# A nanobody against an Amycolatopsis carrier domain

A tryptophan is the only aromatic residue in this mostly helical site on a carrier domain-containing protein from Amycolatopsis. Aliphatic side chains accompany it, along with a few acidic and basic ones. The binder was a 117-residue nanobody. Every structure and binding effect described here was computed, and none was measured.

Target sequence: MIENSERSAREQEFGAVIADLLVKIAADVDIGHLSSDAIVNDEAIRHRDLADLGLGSLDWIKLAVMVANETGFELPDEALTNSGRRTIAGWSDALASASCHRRNWPDQRDRSSEREDAHAG

Starting nanobody: QVQLQESGGGLVQAGGSLRLSCAASGSISSSDFMGWYRQAPGKQRELVAVIRRRFIDYADSVKGRFTISRDNAKNTVYLQMDSLRPEDTAVYYCNAILATGDADSYWGQGTQVTVSS

Predicted complex (target, then binder):
């Protein structure tokens, strides 16, 4: 169990991850010229259905896969099907909830050297 | 590397049924997204149905009429299409999006479905 301030911080970190990956995917859409910082600071964009940002279903499905790979947490079904939850804000909230049993997150996000596999061989 | 092969398309009268199959070769797991898209003449390719583990979703236009299912042992995804309408006429494409790496996606060659009135 984690405190509300810690959960809110995780929600912000997840939002930044989603925005970073969105910029990578969105080269051909209207938001591809925005930085991830601009995206996370725009409440209208954060609450917009990802399908309405110019992403086709193939694109936001790919984004969902990349988010799961980067964060280690899968998005729940409602975050993929519900237009009110298929948003940067909704995915950030869902990931924060999914992370409540992982007390070392986001320390895994700040992996500057410690857990790299390169020293094994 | 994934190759997808659709089968089961054809000509059917309105109100009829068809079952599409998509056999995957290569490395596909239950964690990967598989689905069906369709493209009618002069229109963009659109999602019909997608499946991953327990997650299933459909386009609104086909809910209640189409059913997607997956047999992981056979590496095959199915689309049961009931109560077919002329507006369901399209080329149907199988798609896979891998759950690893950069979400690489793969497509089949497509199978024609034609619904006559």
């Amino acid at each position: 169990m984690i405190e509300n301030s810690e959960r809110s911080a995780r929600e912000q970190e997840f939002g930044a991850v989603i925005a970073d990956l969105l910029v990578k995917i969105a080269a051909d859409v209207d938001i591809g010229h925005l930085s991830s910082d601009a995206i996370v600071n725009d409440e209208a964009i954060r609450h917009r259905d990802l399908a309405d940002l110019g992403l086709g279903s193939l694109d936001w499905i790919k984004l969902a896969v990349m988010v799961a790979n980067e964060t280690g947490f899968e998005l729940p079904d409602e975050a993929l099907t519900n237009s009110g939850r298929r948003t940067i804000a909704g995915w950030s909230d869902a990931l924060a909830s999914a992370s409540c049993h992982r007390r070392n997150w986001p320390d895994q996000r700040d992996r500057s050297s410690e857990r790299e596999d390169a020293h094994a061989g | 590397q994934v190759q997808l092969q659709e089968s089961g398309g054809g000509l059917v009268q309105a109100g009829g049924s068809l079952r599409l199959s998509c056999a995957a070769s290569g490395s596909i797991s239950s964690s990967d997204f598989m689905g069906w898209y369709r493209q009618a003449p002069g229109k963009q390719r659109e999602l019909v149905a997608v499946i991953r583990r327990r997650f299933i979703d459909y386009a609104d236009s086909v809910k209640g009429r189409f059913t997607i299912s997956r047999d992981n042992a056979k590496n095959t995804v199915y689309l049961q299409m009931d109560s077919l309408r002329p507006e369901d006429t399209a080329v149907y494409y199988c798609n896979a999006i891998l759950a690893t790496g950069d979400a690489d996606s793969y497509w089949g060659q497509g199978t024609q479905v034609t619904v006559s009135s």

Numbering is sequential along each chain and follows no antibody scheme. In the starting model, the nanobody's Phe33, Phe55 and Ile97 covered hydrophobic surface around target Ile61 and Leu80, while its Arg52 and Arg53 paired with target Glu74. Each mutant was made from the best design so far, the parent, and compared with it.

## 1. Asp57→His

Nanobody Asp57, in CDR2, rested against target Thr81. After Asp57→His, the nanobody was predicted to bind about as before, so the parent stayed. The histidine lay against target Trp60 instead, while nanobody Leu47 reached target Ile61 and nanobody Phe33 left target Leu80. These gains and losses may have cancelled.

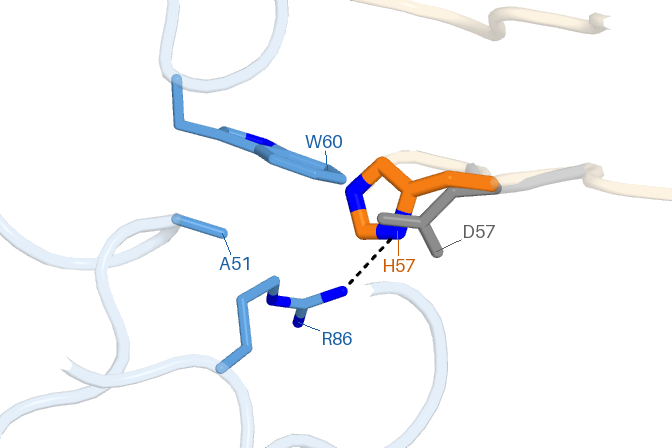
Asp57→His near target Ala51, Trp60 and Arg86, with the old binder laid onto the new pose (old side chain gray, new orange, target residues blue). Only one of the repeated predictions is pictured each time, with dashes for its possible hydrogen bonds; only those that persist from model to model count as bonds in the text.

## 2. Ala99→Met

Ala99, in the nanobody's CDR3, made a backbone hydrogen bond to target Asn69. According to the model, Ala99→Met increased binding, and this mutant became the parent. Methionine kept the bond and added contact with target Val65, probably by reaching hydrophobic surface that alanine was too short to cover.

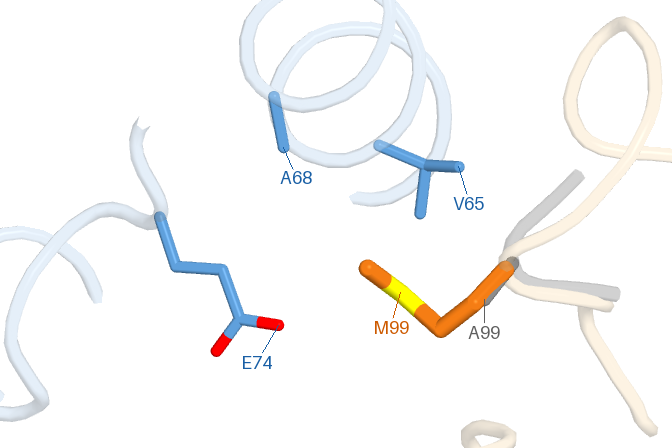
Ala99→Met with target Val65, Ala68 and Glu74.

## 3. Ala103→Gly

The nanobody's CDR3 residue Ala103 sat against target Lys62 and Val65. The predicted effect of Ala103→Gly was favorable, and it was carried forward. Glycine only grazed those residues, and nanobody Ile97 left target Leu58. However, nanobody Asp104 gained a salt bridge to target Lys62, and nanobody Tyr37 regained a hydrogen bond to target Ser57. Removing the methyl group probably let the loop settle better against the helix.

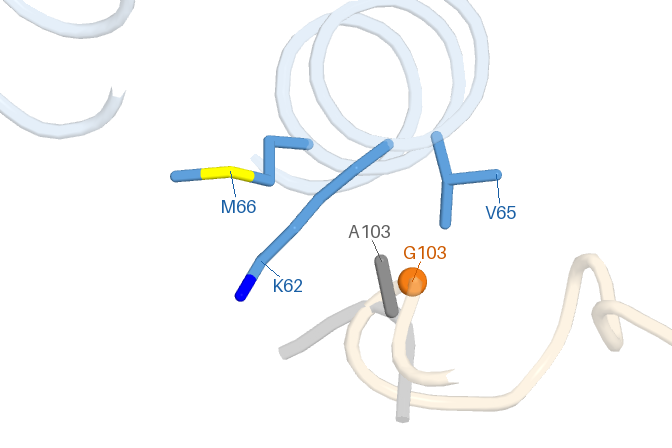
Ala103→Gly with target Lys62, Val65 and Met66.

## 4. Asp57→Ser

In this parent, nanobody Asp57 formed a salt bridge with target Arg86. Carrying Asp57→Ser, the modelled complex appeared far less stable, and the aspartate stayed. Serine found no lasting partner, and the nanobody's Tyr37 and Asp104 lost their polar contacts, although its Ile97 returned to target Leu58. Histidine had been tolerated in an earlier parent, so charge may not be the whole story: serine perhaps offered neither charge nor enough reach.

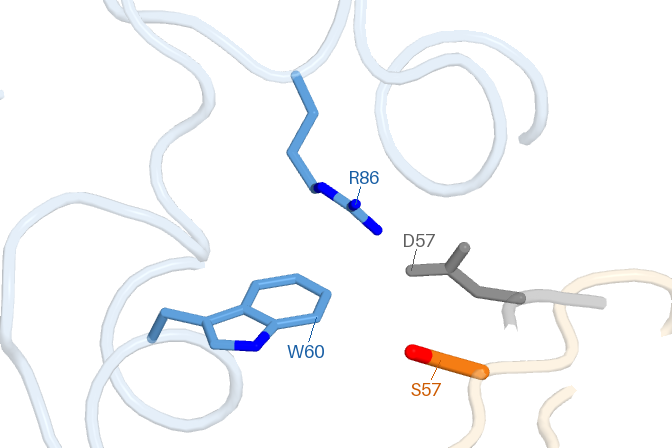
Asp57→Ser with target Trp60 and Arg86.

## 5. Asp102→Asn

Nanobody Asp102, in CDR3, brushed target Lys62, Val65 and Met66. The Asp102→Asn mutant was no different from the parent in predicted binding and was not kept. Asparagine, similar in shape but neutral, still skimmed Lys62 and Met66, suggesting that the charge here contributed little.

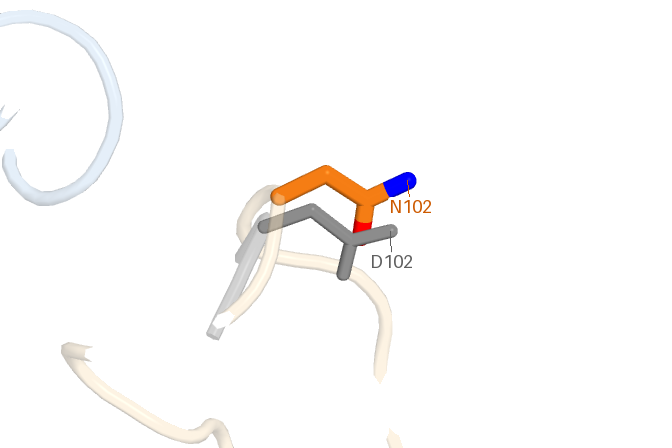
Asp102→Asn, with no target residue close enough to draw.

## 6. Asp104→His

Nanobody Asp104 held the CDR3 salt bridge to target Lys62. After Asp104→His, the nanobody was expected to bind more loosely, and the parent stood. Histidine made no persistent contact with the target. Losing the carboxylate opposite the lysine was the likely cost.

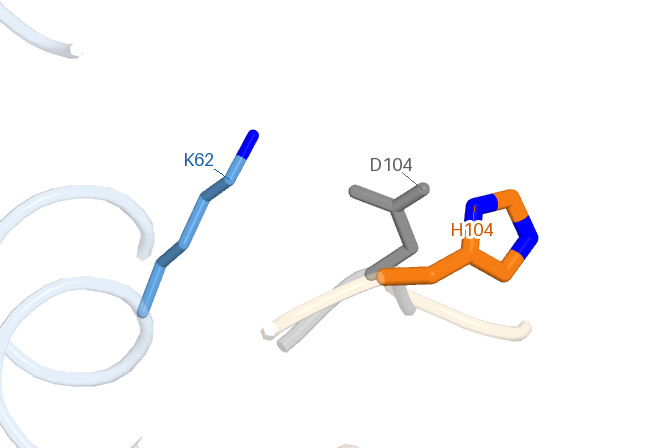
Asp104→His with target Lys62.

## 7. Asp102→Tyr

Nanobody Asp102 still had only glancing contact with target Lys62, Val65 and Met66. In the model, Asp102→Tyr decreased binding, so it was dropped. The ring lay against Met66, and nanobody Met99 picked up contacts with target Val65 and Asn69, but the bridge from nanobody Asp104 to Lys62 disappeared. Unlike asparagine, the bulky ring may have shifted the loop enough to break that pair.

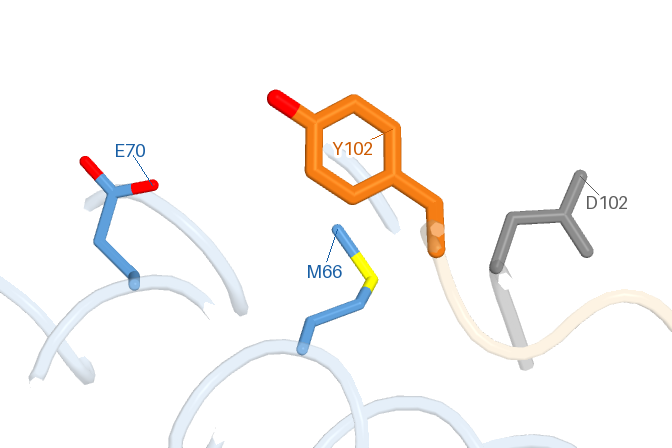
Asp102→Tyr with target Met66 and Glu70.

## 8. Arg54→Thr

Arg54, in the nanobody's CDR2, made only slight contact with target Asp77. The computed effect of Arg54→Thr on binding was favorable, making this the new parent. Threonine hydrogen-bonded to Asp77 through both backbone and side chain. Nanobody Arg53 also closed against Asp77, and nanobody Met99 against target Val65. A short, well-placed hydroxyl apparently served this acid better than a long, mobile positive charge.

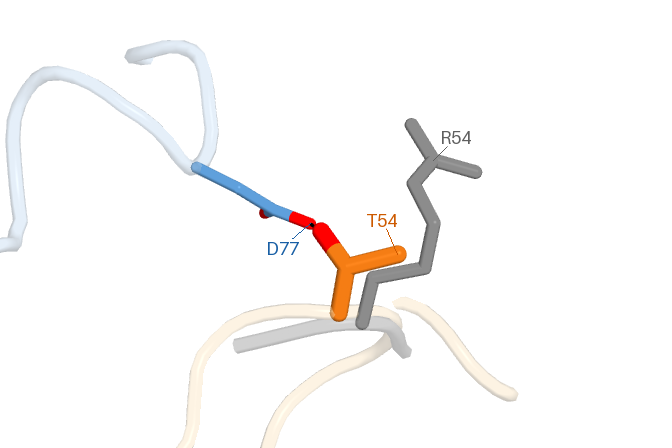
Arg54→Thr with target Asp77.

## 9. Leu98→Val

Nanobody Leu98, in CDR3, only grazed target Val65. Carrying Leu98→Val, the predicted complex appeared much less stable, and leucine was retained. The mutant could not be placed reliably on the target. Leucine's faint contact did not explain this; it may have supported the loop's shape.

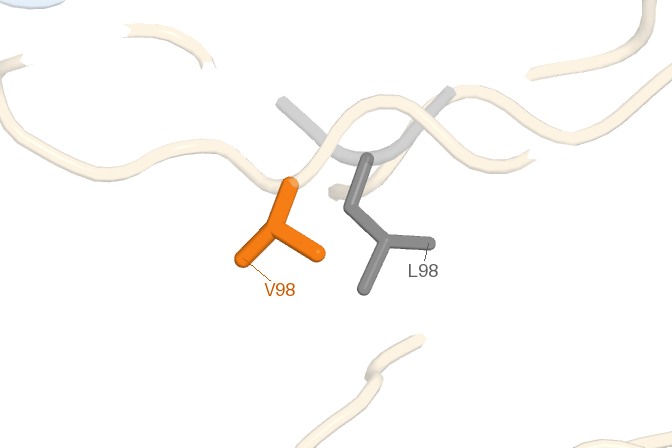
Leu98→Val, with no target residue near enough to show.

## 10. Gly103→Arg

Nanobody Gly103 lightly touched target Lys62 and Val65. The Gly103→Arg mutant was predicted to be a far weaker binder than the parent and was discarded. No dependable binding mode emerged. Arginine probably crowded a spot where even alanine had been less favorable than glycine, and its charge may have repelled Lys62.

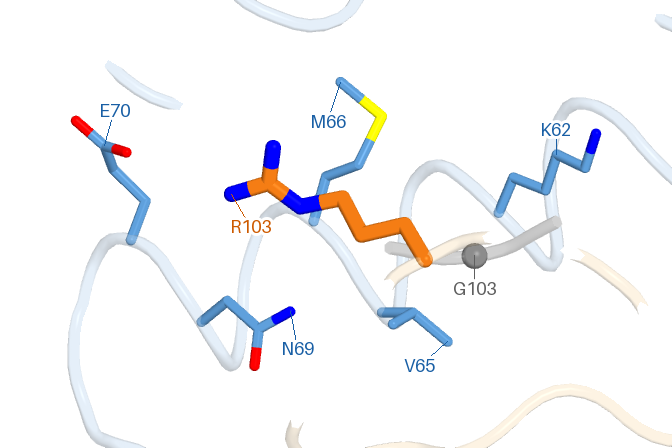
Gly103→Arg with target Lys62, Val65, Met66, Asn69 and Glu70.

## 11. Met99→Ile

Nanobody Met99 now lay across target Val65 and Glu74. After Met99→Ile, predicted binding was much looser, so methionine stayed. Isoleucine kept Val65 but missed Glu74, and new contacts from nanobody Phe33 to Val65 and nanobody Val50 to target Ile61 did not compensate. The position seemed to favor a long, flexible chain over either a short or a β-branched one.

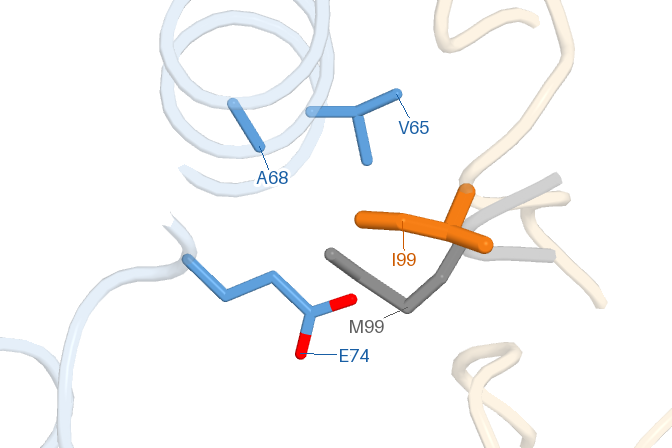
Met99→Ile with target Val65, Ala68 and Glu74.

## 12. Ile97→Met

Ile97, in the nanobody's CDR3, pressed against target Ile61. According to the model, Ile97→Met sharply decreased binding, and the parent was kept. The mutant's position on the target was uncertain, leaving no contacts to interpret. Isoleucine's compact, branched shape may have fitted here in a way methionine could not.

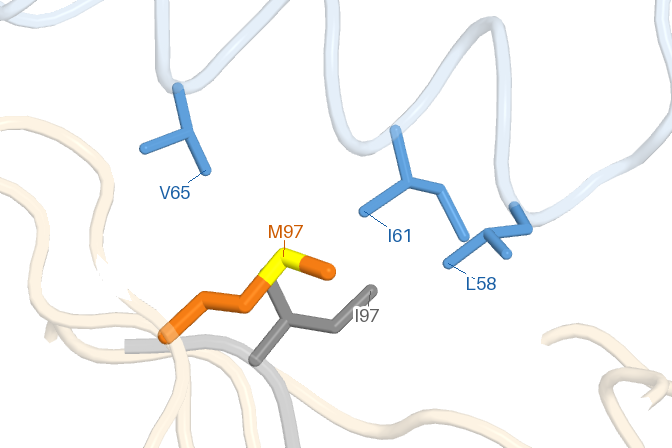
Ile97→Met with target Leu58, Ile61 and Val65.

## 13. Ser31→Tyr

Nanobody Ser31, in CDR1, brushed target Glu74. The predicted effect of Ser31→Tyr was strongly unfavorable, and it was not adopted. Tyrosine found no stable partner. In CDR2, Asp57 reached target Thr81, but Arg53 lost its contact with target Asp77, Thr54 its backbone bond to that residue, and Phe55 its contact with target Trp60. The large ring may have unsettled the neighboring loop.

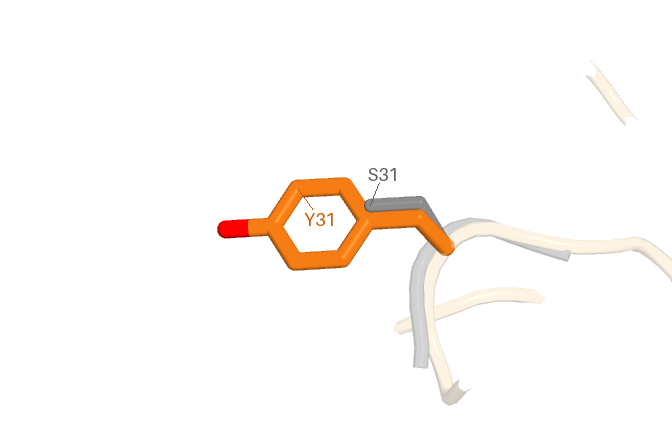
Ser31→Tyr, with the old binder laid onto the new pose and no target residue close enough to draw.

## 14. Ser31→Asn

Nanobody Ser31 remained at the fringe of target Glu74. Carrying Ser31→Asn, the modelled complex appeared about as stable as the parent's, so serine stayed. Asparagine hydrogen-bonded to Glu74. It evidently fitted where tyrosine had not, but the bond may have added little to a glutamate already paired with nanobody arginines.

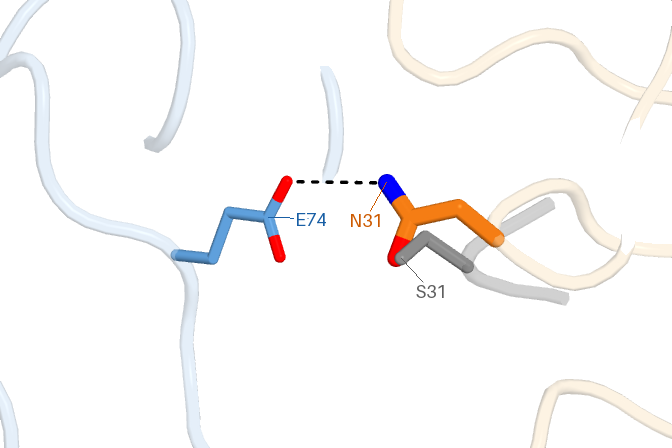
Ser31→Asn with target Glu74.

## 15. Gly101→Tyr

Nanobody Gly101, in CDR3, made a backbone hydrogen bond to target Asn69. The Gly101→Tyr mutant was a weaker predicted binder than the parent and was set aside. Tyrosine held no consistent contact, and the nanobody's Met99 and Asp102 bonded to Asn69 instead. Its Val50 reached target Ile61, while its Arg53 left target Asp77. Glycine probably allowed a backbone conformation that tyrosine disfavored.

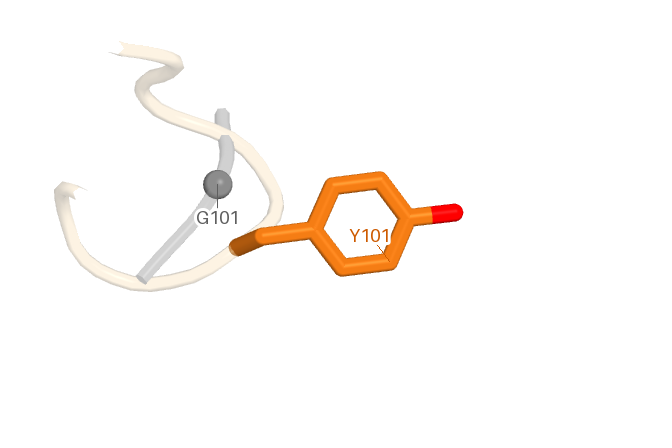
Gly101→Tyr, with no target residue within drawing range.

## 16. Gly103→Leu

Nanobody Gly103 still skimmed target Lys62 and Val65. After Gly103→Leu, the nanobody was predicted to bind far more loosely, and the parent stood. The model gave no trustworthy arrangement for the complex. Since leucine is uncharged, crowding or lost backbone freedom best explained why every side chain tried here fell short of glycine.

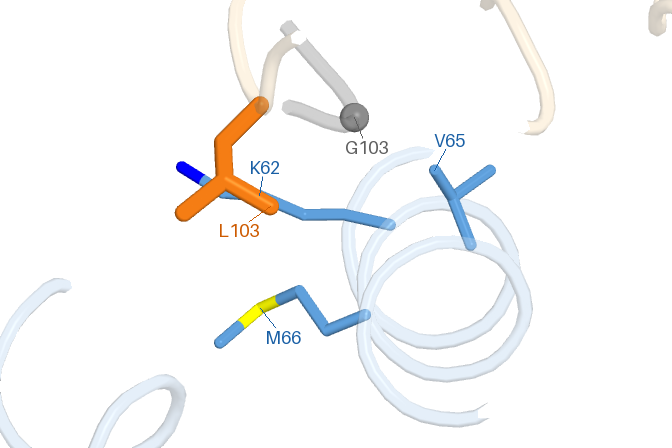
Gly103→Leu laid onto the earlier design's pose, with target Lys62, Val65 and Met66.

## What the target wants

The best design was mutant 8, carrying Arg54→Thr + Ala99→Met + Ala103→Gly. It was predicted to bind far better than the starting nanobody, with a confidently modelled interface.

Final nanobody: QVQLQESGGGLVQAGGSLRLSCAASGSISSSDFMGWYRQAPGKQRELVAVIRRTFIDYADSVKGRFTISRDNAKNTVYLQMDSLRPEDTAVYYCNAILMTGDGDSYWGQGTQVTVSS

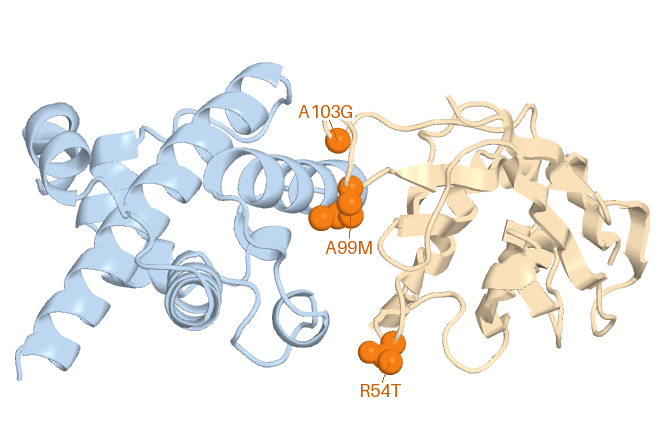
The final complex, target pale blue and binder pale orange, with side chains that differ from the start as orange spheres.

The predictions favor closely fitted hydrophobic cover: nanobody Ile97 on target Ile61, and a long, unbranched Met99 across target Val65 and Glu74. Untested but prominent contacts came from nanobody Phe33 on target Ile61 and Leu80, and nanobody Phe55 on target Trp60, Asp77, Leu80 and Thr81. The framework's Tyr37, Leu47 and Trp107 covered target Ser57 and Leu58.

Around this core, the models favor matched polar partners. Nanobody Arg52 and Arg53 met the target's acidic Glu74 and Asp77, a short hydroxyl at nanobody position 54 suited Asp77, and an acid at 104 suited target Lys62. Glycine was preferred at 101, whose backbone bonded to target Asn69, and at 103.

The predictions argue against bulky side chains at nanobody positions 31 and 101–103, serine at 57, and even conservative hydrophobic replacements of Ile97, Leu98 or Met99. Light contact with the target did not mean that a position had room to spare.